# Substitutions in an antibody Fv modelled against a DUF6585 family protein

An arginine flanked by a proline and a lysine marks a short loop in the target, a DUF6585 family protein from Actinomycetes. The sequence used here may be only one domain of that protein.

Target sequence: MQRAVTDAQLPQALAALQAGHRLVFGELWMTWFEVGSPRKSGPWTQVNQVSISDGRLSVDVVGRWFALTSALVSDIPNFLIFEALATHLSRVHGGSRH

Starting antibody Fv: VH: EVQLVESGGGLVQPGGSLRLSCAASGFTISDYEMHWVRQAPGKGLEWVASIDLEEDSISYADSVKGRFTISADTSKNTAYLQMNSLRAEDTAVYYCARGHIYISGDGTSLFFPYWGQGTLVTVSS VL: DIQMTQSPSSLSASVGDRVTITCRASQSIYNLLAWYQQKPGSAPSLLIYSASILQSGVPSRFSGSRSGTDFTLTISSLQPEDFATYYCQQSYSGSPLTFGQGTKVEIK

Computed backbone of the complex, before any changes:
């Protein structure tokens, strides 16, 4: 049930990104080309991985000790959409590998 | 809503001291770089100082090094600029600004999406 | 220190004109440059970062480009609210932050 709702919303969110819209998920945001928070941002080409640990989502950058952004899952509205999009866009843009 | 409100400006004699305050709301200052940028009357912008409590780093422009001290009080969500040994050339509107870091393959860039309205410091006899 | 030289120092233009402002860095700064708009009595407002990326909420008539150490801010069709002073700002890693001296855009 929740997966089916997420699947239905994901194509609409992807279309919005492809149309050049910025999507906002609490403090986090993304476009087709970029992901960010209020403090830090960068292009998907710099994203190494998107991971979840101890209830936090992290968007990690290539060759860095720190995350580009990190947030509690409970603080991310539409978290499942964010995670699916971030995983997809980092893969599509071929985020830089070591 | 992010807001930055400067205060503490005024008229002071050369050699005097002032402390500027930057009260922040809508975010926690210890999570960001906080900066002071000044603008002399009719002139351009000059970066003055920065503090990043997360990275535990402080920097100053050469023109103010040794005379100015940047600090923060996280309990009041306020950054400060202590200005000592003031000179006529320190006369300016002082803005506080919140830094943002953009990480790219060419390096990192720092720019300011949020500014206060400024506070005027006049240093004259 | 990195010097940022803006040209022209001022210009006069009419509503609807295409306006171009140039900023030249004294050394390579890659794309580490931002553009700001400042109106009298107000703080600067961010327009563009990383040479060409438009800040959220900034009208699409603003654009930025880079050719080597030359950076250009373009306003494709000048509007009444665009009469202001414009500043470039570099933040090359390991150098102090510096601003250009400004370009004033005035009503013709």
């Amino acid at each position: 049930m929740q997966r089916a709702v997420t699947d239905a919303q994901l194509p609409q969110a992807l279309a919005a990104l492809q149309a050049g819209h910025r999507l906002v998920f609490g403090e986090l945001w993304m476009t087709w080309f970029e992901v960010g928070s209020p403090r830090k941002s960068g292009p998907w080409t710099q994203v190494n991985q998107v991971s979840i640990s101890d209830g936090r989502l992290s968007v990690d950058v290539v060759g860095r000790w720190f995350a580009l952004t990190s947030a509690l899952v409970s603080d991310i509205p539409n978290f499942l959409i964010f995670e699916a999009l971030a995983t997809h866009l980092s893969r599509v843009h071929g985020g830089s590998r070591h | 809503e992010v807001q930055l409100v400067e205060s503490g400006g005024g008229l002071v004699q050369p050699g005097g001291s002032l402390r500027l305050s930057c009260a922040a709301s809508g975010f926690t200052i210890s999570d960001y770089e906080m900066h002071w940028v000044r603008q002399a009357p009719g002139k351009g912008l000059e970066w003055v100082a920065s503090i990043d409590l997360e990275e535990d780093s402080i920097s100053y422009a050469d023109s103010v090094k040794g005379r100015f001290t940047i600090s923060a009080d996280t309990s009041k969500n306020t950054a400060y600029l202590q200005m000592n040994s003031l000179r006529a050339e320190d006369t300016a509107v002082y803005y506080c600004a919140r830094g943002h870091i953009y990480i790219s393959g060419d390096g990192t860039s720092l720019f300011f999406p949020y500014w206060g309205q400024g506070t005027l410091v006049t240093v004259s006899s | 220190d990195i010097q940022m030289t803006q040209s022209p120092s001022s210009l006069s233009a009419s509503v609807g004109d295409r306006v171009t402002i140039t900023c030249r860095a004294s050394q390579s700064i890659y794309n580490l440059l931002a553009w700001y708009q400042q109106k009298p009595g107000s703080a600067p407002s961010l327009l563009i970062y990383s040479a060409s990326i438009l800040q959220s909420g900034v009208p699409s008539r603003f654009s930025g480009s880079r050719s080597g150490t030359d950076f250009t801010l373009t306003i494709s069709s000048l509007q009444p609210e665009d009469f202001a002073t414009y500043y470039c700002q570099q933040s090359y890693s390991g150098s102090p932050l510096t601003f250009g001296q400004g370009t004033k855009v005035e009503i013709k």

Every structure and every effect on binding described here is computed, not measured. Antibody residues carry the prefix H: or L: for the heavy or light chain and are numbered sequentially along each chain, while target residues have no prefix. Each step modifies the baseline, meaning the best design so far, and is compared with it. The first baseline is the starting Fv, which cannot be placed on the target with confidence.

## Step 1: H:Asp31Ser + H:Tyr102Asn

An acid in CDR-H1 and an aromatic residue in CDR-H3 give way to small, neutral polar residues. Neither original has a known partner, since the baseline pose is uncertain. The variant underperforms in silico and is dropped. Its pose is also unreliable, so no contact explains the result, and the effects of the two substitutions cannot be separated.

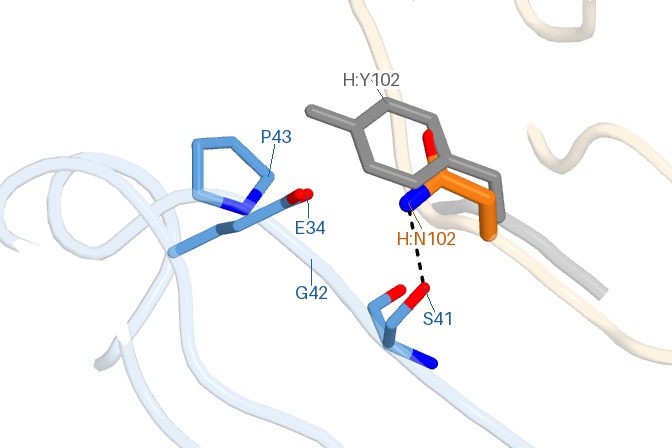
H:Tyr102Asn is shown with target Glu34, Ser41, Gly42 and Pro43; in the close-ups, the old side chain is gray, the new one orange and the target's residues blue. These views use one predicted model apiece and draw its polar contacts as dashes; the text goes by what most predictions agree on, which may be fewer bonds.

## Step 2: H:Glu33Tyr

A CDR-H1 glutamate with no assignable contacts becomes tyrosine. Predicted affinity is essentially unchanged, and the starting Fv remains the baseline. The new ring packs against Arg39, a common arrangement for an aromatic side chain and an arginine. That contact may merely offset the loss of a negative charge near a basic loop.

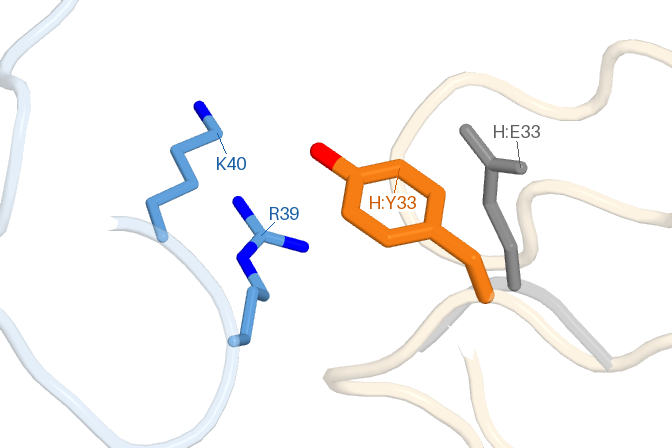
H:Glu33Tyr is shown with target Arg39 and Lys40.

## Step 3: H:Asp52Trp

Tryptophan replaces a CDR-H2 aspartate whose position relative to the target is unresolved. The modelled interaction gets weaker, so the aspartate stays. The variant has no dependable pose either, leaving open whether the lost charge or the added bulk is responsible.

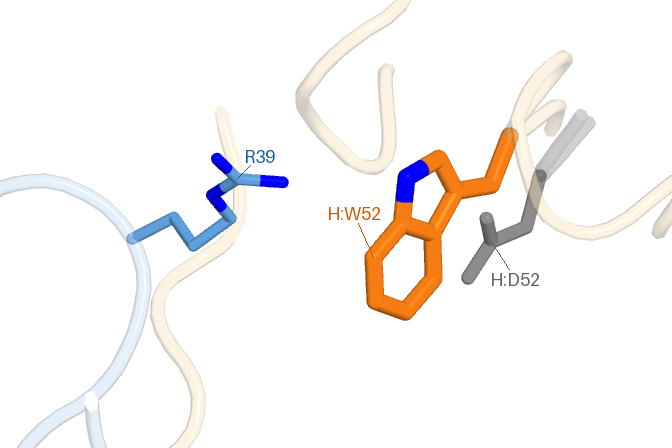
H:Asp52Trp is shown with target Arg39.

## Step 4: H:His100Trp + H:Tyr102Ser

Within CDR-H3, one side chain grows and another shrinks. No contacts can yet be assigned to the original histidine or tyrosine. This design is expected to be a weaker binder and is not retained. Its placement remains uncertain, and either substitution could account for the decline.

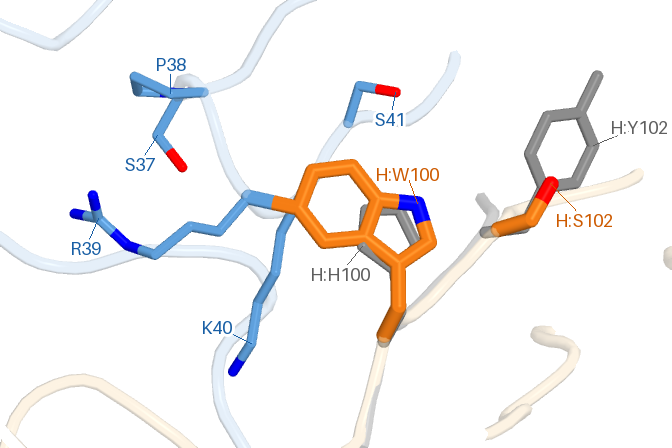
H:His100Trp + H:Tyr102Ser is shown with target Ser37, Pro38, Arg39, Lys40 and Ser41, with the old binder laid onto the new pose.

## Step 5: H:Ile103Thr

A CDR-H3 isoleucine, also without established partners, becomes threonine, which is similarly branched but smaller and polar. Predicted affinity decreases, and the baseline stands. The position may need a hydrophobic side chain, although there is no trustworthy pose to support that reading.

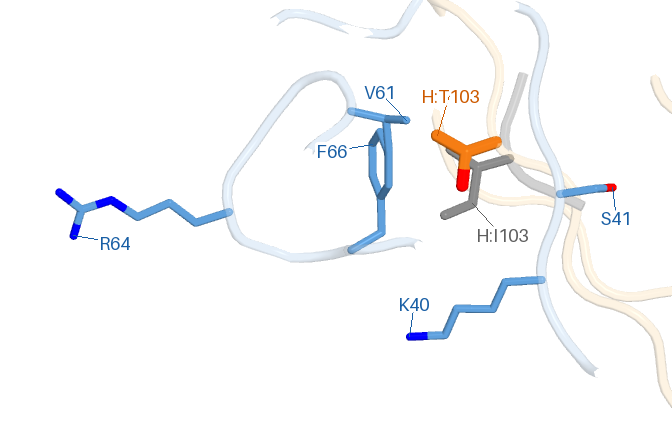
H:Ile103Thr is shown with target Lys40, Ser41, Val61, Arg64 and Phe66.

## Step 6: H:Thr108Asp

Further along CDR-H3, aspartate replaces a threonine whose contacts are undefined. The modelled interaction gets much stronger, and the variant becomes the baseline.

The complex now has a confident pose, in which H:Asp108 forms a salt bridge with Arg64, a loop residue of the target. Threonine can form hydrogen bonds but cannot balance the charge of an arginine. The new ion pair probably anchors CDR-H3 and helps the rest of that loop settle into one arrangement.

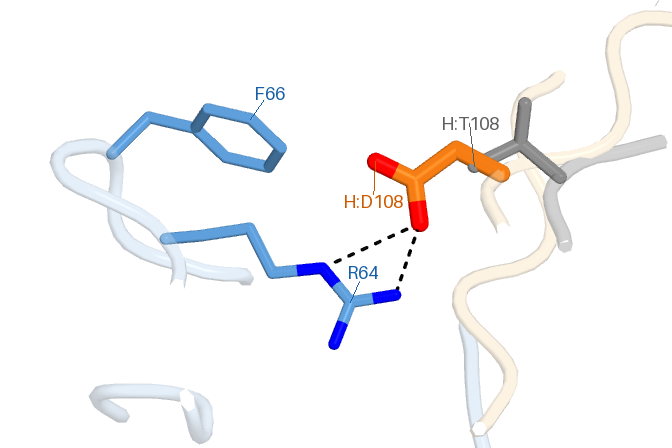
H:Thr108Asp is shown with target Arg64 and Phe66.

## Step 7: H:Ser104Thr + H:Gly105Lys

Both substitutions lie in the middle of CDR-H3, where H:Ser104 makes a backbone hydrogen bond to Arg64 and H:Gly105 only grazes the helical residue Gln46. The pair outperforms the baseline in silico and is carried forward.

H:Thr104 preserves the bond to Arg64, and H:Lys105 hydrogen-bonds to Gln46 through its backbone. Nearby, H:Tyr102 gains packing against Glu34, while H:Ile103 loses its contact with Phe66. Since the substituted residues bond through main-chain atoms, the benefit may come from a change in loop shape. Neither substitution can be credited alone.

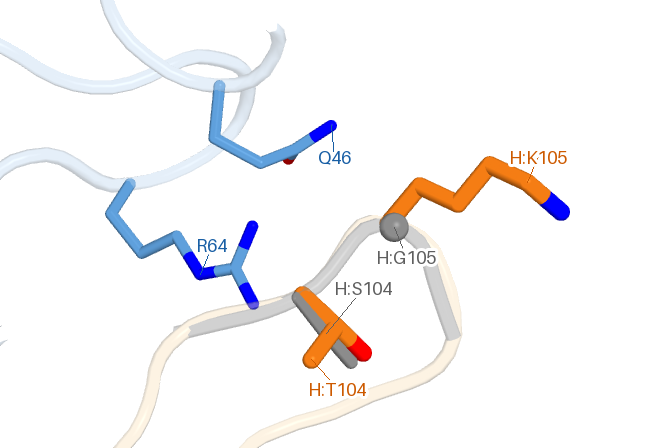
H:Ser104Thr + H:Gly105Lys is shown with target Gln46 and Arg64.

## Step 8: H:Tyr102Arg

Arginine replaces the CDR-H3 tyrosine, whose ring lies across Glu34, Ser41, Gly42 and Pro43 on the target's strands. Predicted affinity decreases sharply, and the tyrosine is kept.

H:Arg102 forms a salt bridge with Glu34, and H:Glu55 gains one with Lys40. However, the ring's packing disappears, as does the hydrogen bond from H:His100 to the Ser41 backbone. Glycine and proline offer a shallow surface well suited to a flat ring, and covering it appears to be worth more than pairing with the adjacent charge.

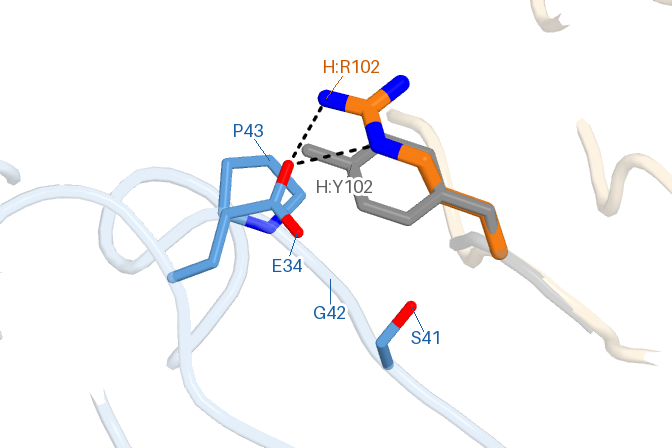
H:Tyr102Arg is shown with target Glu34, Ser41, Gly42 and Pro43.

## Step 9: H:Ile101Phe + H:Tyr102Leu

The aromatic ring moves one position earlier in CDR-H3. In the baseline, H:Ile101 packs against Lys40 and forms backbone-to-backbone hydrogen bonds with Arg39 and Ser41, while H:Tyr102 covers Glu34 and the stretch from Ser41 to Pro43. The design is far inferior by the score and is discarded.

The Fv can no longer be placed confidently. Phenylalanine might crowd the backbone pairing, or leucine might cover the flat patch poorly, but this step cannot distinguish those possibilities.

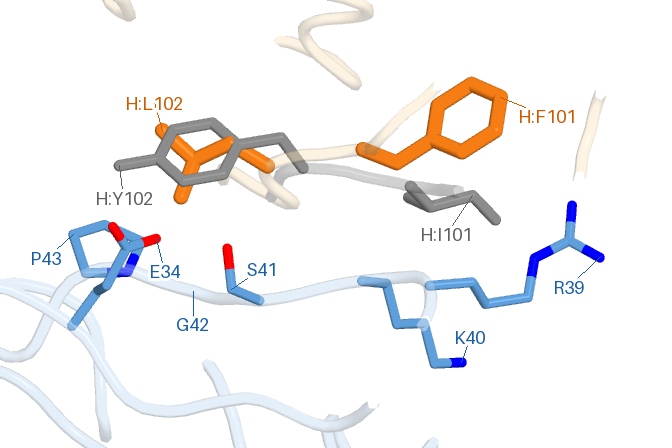
H:Ile101Phe + H:Tyr102Leu is shown with target Glu34, Arg39, Lys40, Ser41, Gly42 and Pro43.

## Step 10: H:Asp31His + H:Tyr32Phe

These CDR-H1 positions face the target's basic loop. H:Asp31 hydrogen-bonds to Arg39 through its backbone, and H:Tyr32 packs against Pro38 and Arg39. Predicted affinity increases, making this the new baseline.

Histidine and phenylalanine reproduce the same contacts, so neither the aspartate's charge nor the tyrosine's hydroxyl seems essential. Elsewhere, H:Ile103 regains Phe66 and H:Glu54 loses a salt bridge with Arg39. These shifts do not clearly explain the gain, which belongs to the two substitutions together.

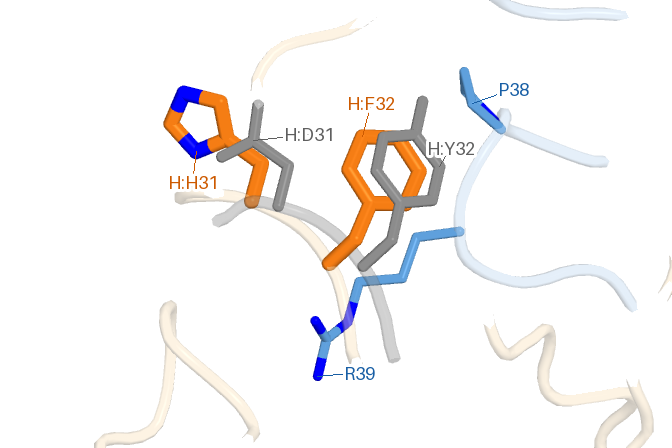
H:Asp31His + H:Tyr32Phe is shown with target Pro38 and Arg39.

## Step 11: L:Ser56Thr

A CDR-L2 serine in marginal contact with Arg22 acquires a methyl group. The variant performs about as well as the baseline in silico and is not adopted. L:Thr56 hydrogen-bonds to Arg22, but this lies outside the main site, where a polar contact may offer little advantage over bonding to water.

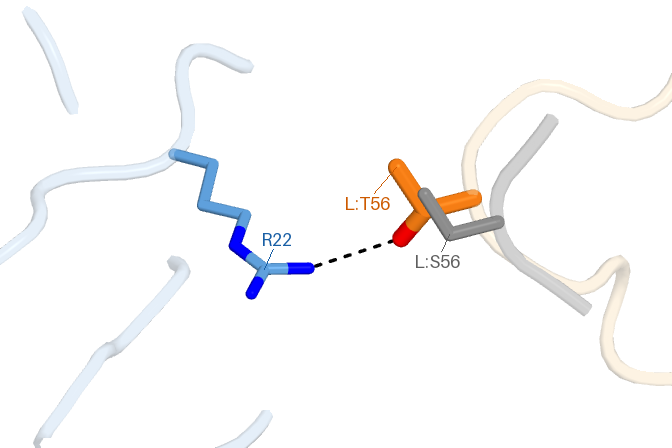
L:Ser56Thr is shown with target Arg22.

## Step 12: L:Ile53Asn

Also in CDR-L2, asparagine replaces an isoleucine that just brushes Glu34. The resulting Fv is expected to be a stronger binder and takes over as the baseline.

L:Asn53 is no more engaged with Glu34 than its predecessor, and the contact changes occur in the heavy chain. H:Glu54 and H:Glu55 now pack against Arg39, H:Glu55 forms a salt bridge with it, and H:Ile103 again loses Phe66. A polar amide may be more comfortable beside Glu34 and allow the Fv to shift slightly, though any such link is indirect.

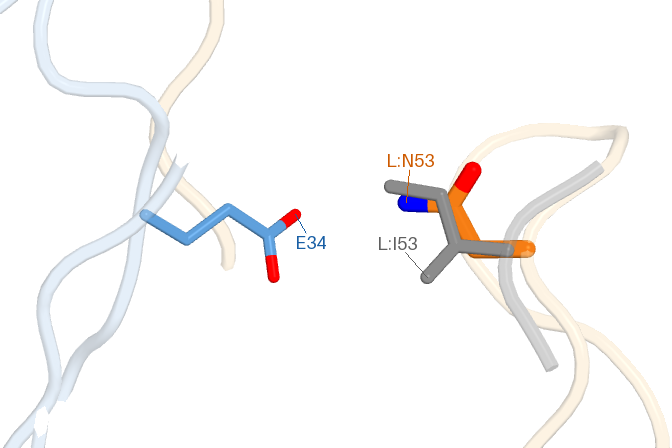
L:Ile53Asn is shown with target Glu34.

## Step 13: H:Gly107Asn

This substitution adds a side chain to the CDR-H3 glycine next to H:Asp108. The glycine's backbone hydrogen-bonds to Arg64. The modelled interaction gets much weaker, and glycine is retained.

The bond to Arg64 survives, H:Thr104 gains packing against Pro43 and Gln46, and H:Lys105 recovers a backbone bond to Gln46 that the baseline lacks. Meanwhile, H:Glu55 loses its packing against Arg39 and its salt bridges with Arg39 and Lys40. Glycine's small size or backbone freedom may be what lets CDR-H3 engage the target without pulling CDR-H2 away.

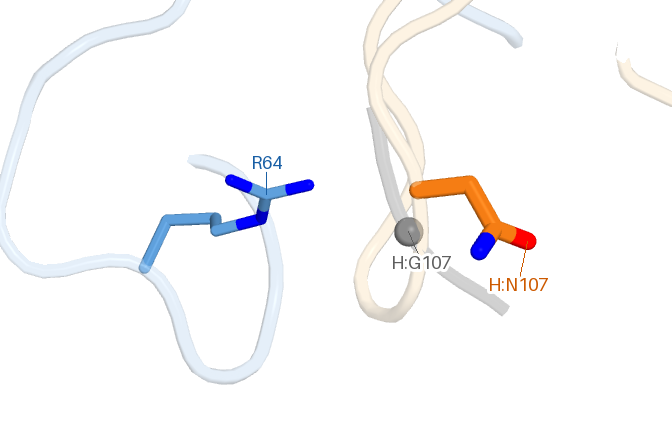
H:Gly107Asn is shown with target Arg64.

## Step 14: H:Glu54Leu

Leucine replaces a CDR-H2 glutamate that, in the current baseline, both packs against Arg39 and forms a salt bridge with it. Predicted affinity holds roughly steady, so the baseline is unchanged. H:Leu54 keeps the packing without the ion pair. The charge here seems dispensable, perhaps because H:Asp52 and H:Glu55 also pair with Arg39.

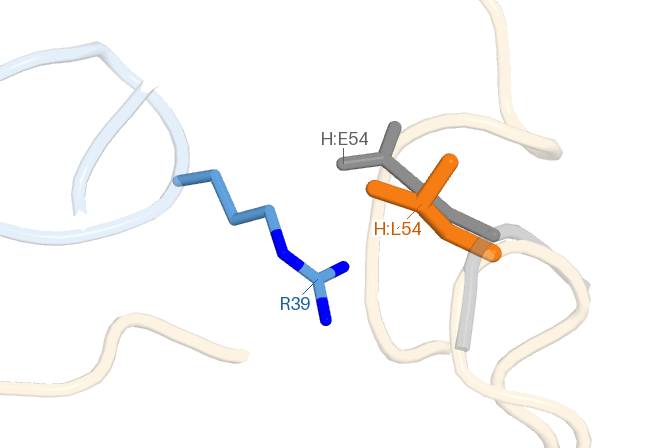
H:Glu54Leu is shown with target Arg39.

## Step 15: H:Tyr102Arg + H:Ile103Tyr

Two CDR-H3 neighbours change together. H:Tyr102 hydrogen-bonds to Glu34 and packs against it, Ser41, Gly42 and Pro43. H:Ile103 packs against Lys40, Gln46, Val61 and Leu68, and pairs with the Ser41 backbone. The combination underperforms in silico and is set aside.

H:Arg102 again trades broad packing for a salt bridge with Glu34. H:Tyr103 keeps the backbone pairing and most of the packing, exchanges Gln46 for Arg64, and adds a hydrogen bond to Lys40. H:Glu54 and H:Glu55 stop packing against Arg39, and H:His100 loses its bond to that residue's backbone. Step 8 makes the arginine the likelier cause, but H:Ile103Tyr is untested alone and could help or harm.

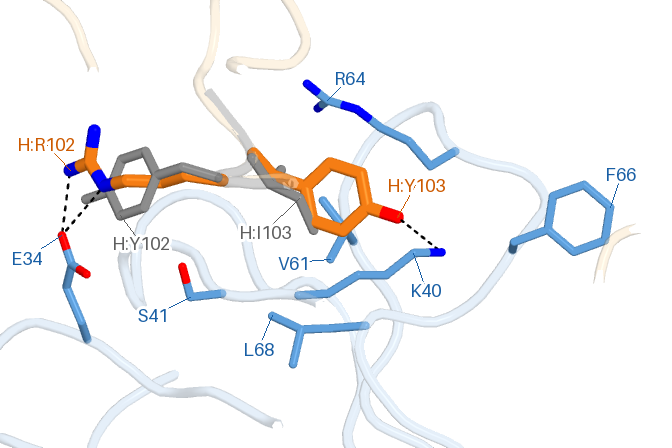
H:Tyr102Arg + H:Ile103Tyr is shown with target Glu34, Lys40, Ser41, Val61, Arg64, Phe66 and Leu68.

## The resulting design

The best design overall comes from step 12 and carries H:Asp31His + H:Tyr32Phe + H:Ser104Thr + H:Gly105Lys + H:Thr108Asp + L:Ile53Asn. It is far superior to the starting Fv by the score, and its predicted interface is confident.

Final Fv: VH: EVQLVESGGGLVQPGGSLRLSCAASGFTISHFEMHWVRQAPGKGLEWVASIDLEEDSISYADSVKGRFTISADTSKNTAYLQMNSLRAEDTAVYYCARGHIYITKDGDSLFFPYWGQGTLVTVSS VL: DIQMTQSPSSLSASVGDRVTITCRASQSIYNLLAWYQQKPGSAPSLLIYSASNLQSGVPSRFSGSRSGTDFTLTISSLQPEDFATYYCQQSYSGSPLTFGQGTKVEIK

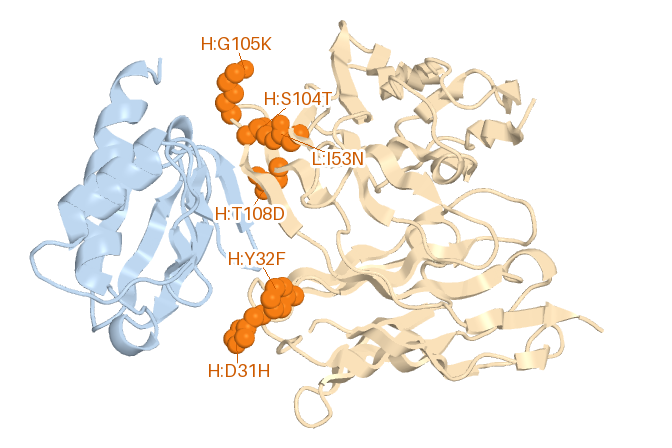
The final complex is shown with the target in pale blue, the binder in pale orange and the side chains that differ from the start as orange spheres.

## What this target wants from a binder

The predictions favor a heavy-chain interface that engages both Arg39 and Arg64. At Arg64, they favor an acidic side chain at H:108, supported by backbone hydrogen bonds from H:Thr104 and H:Gly107. Around Arg39, the preferred model combines the acids H:Asp52 and H:Glu55 with the backbone of H:His31 and the ring of H:Phe32, which also covers Pro38. H:Glu55 reaches Lys40 and Phe66 as well, whereas H:54 tolerates either glutamate or leucine.

Between these anchors, CDR-H3 runs along the target's Pro38 to Ser41 segment, with hydrogen bonds from H:His100 and backbone pairing from H:Ile101 and H:Ile103. The models favor tyrosine at H:102 over the Gly42 and Pro43 patch, and a hydrophobic side chain at H:103 toward Val61 and Leu68. At the edge, asparagine is preferred to isoleucine at L:53.

The predictions argue against replacing H:Tyr102, since every variant lacking it underperforms, although only arginine is tested alone. They also disfavor asparagine at H:107, tryptophan at H:52 and threonine at H:103, the latter two on evidence from uncertain poses. An added salt bridge or hydrogen bond is favored only conditionally: it brings no predicted gain here when it is peripheral or comes at the cost of broad packing.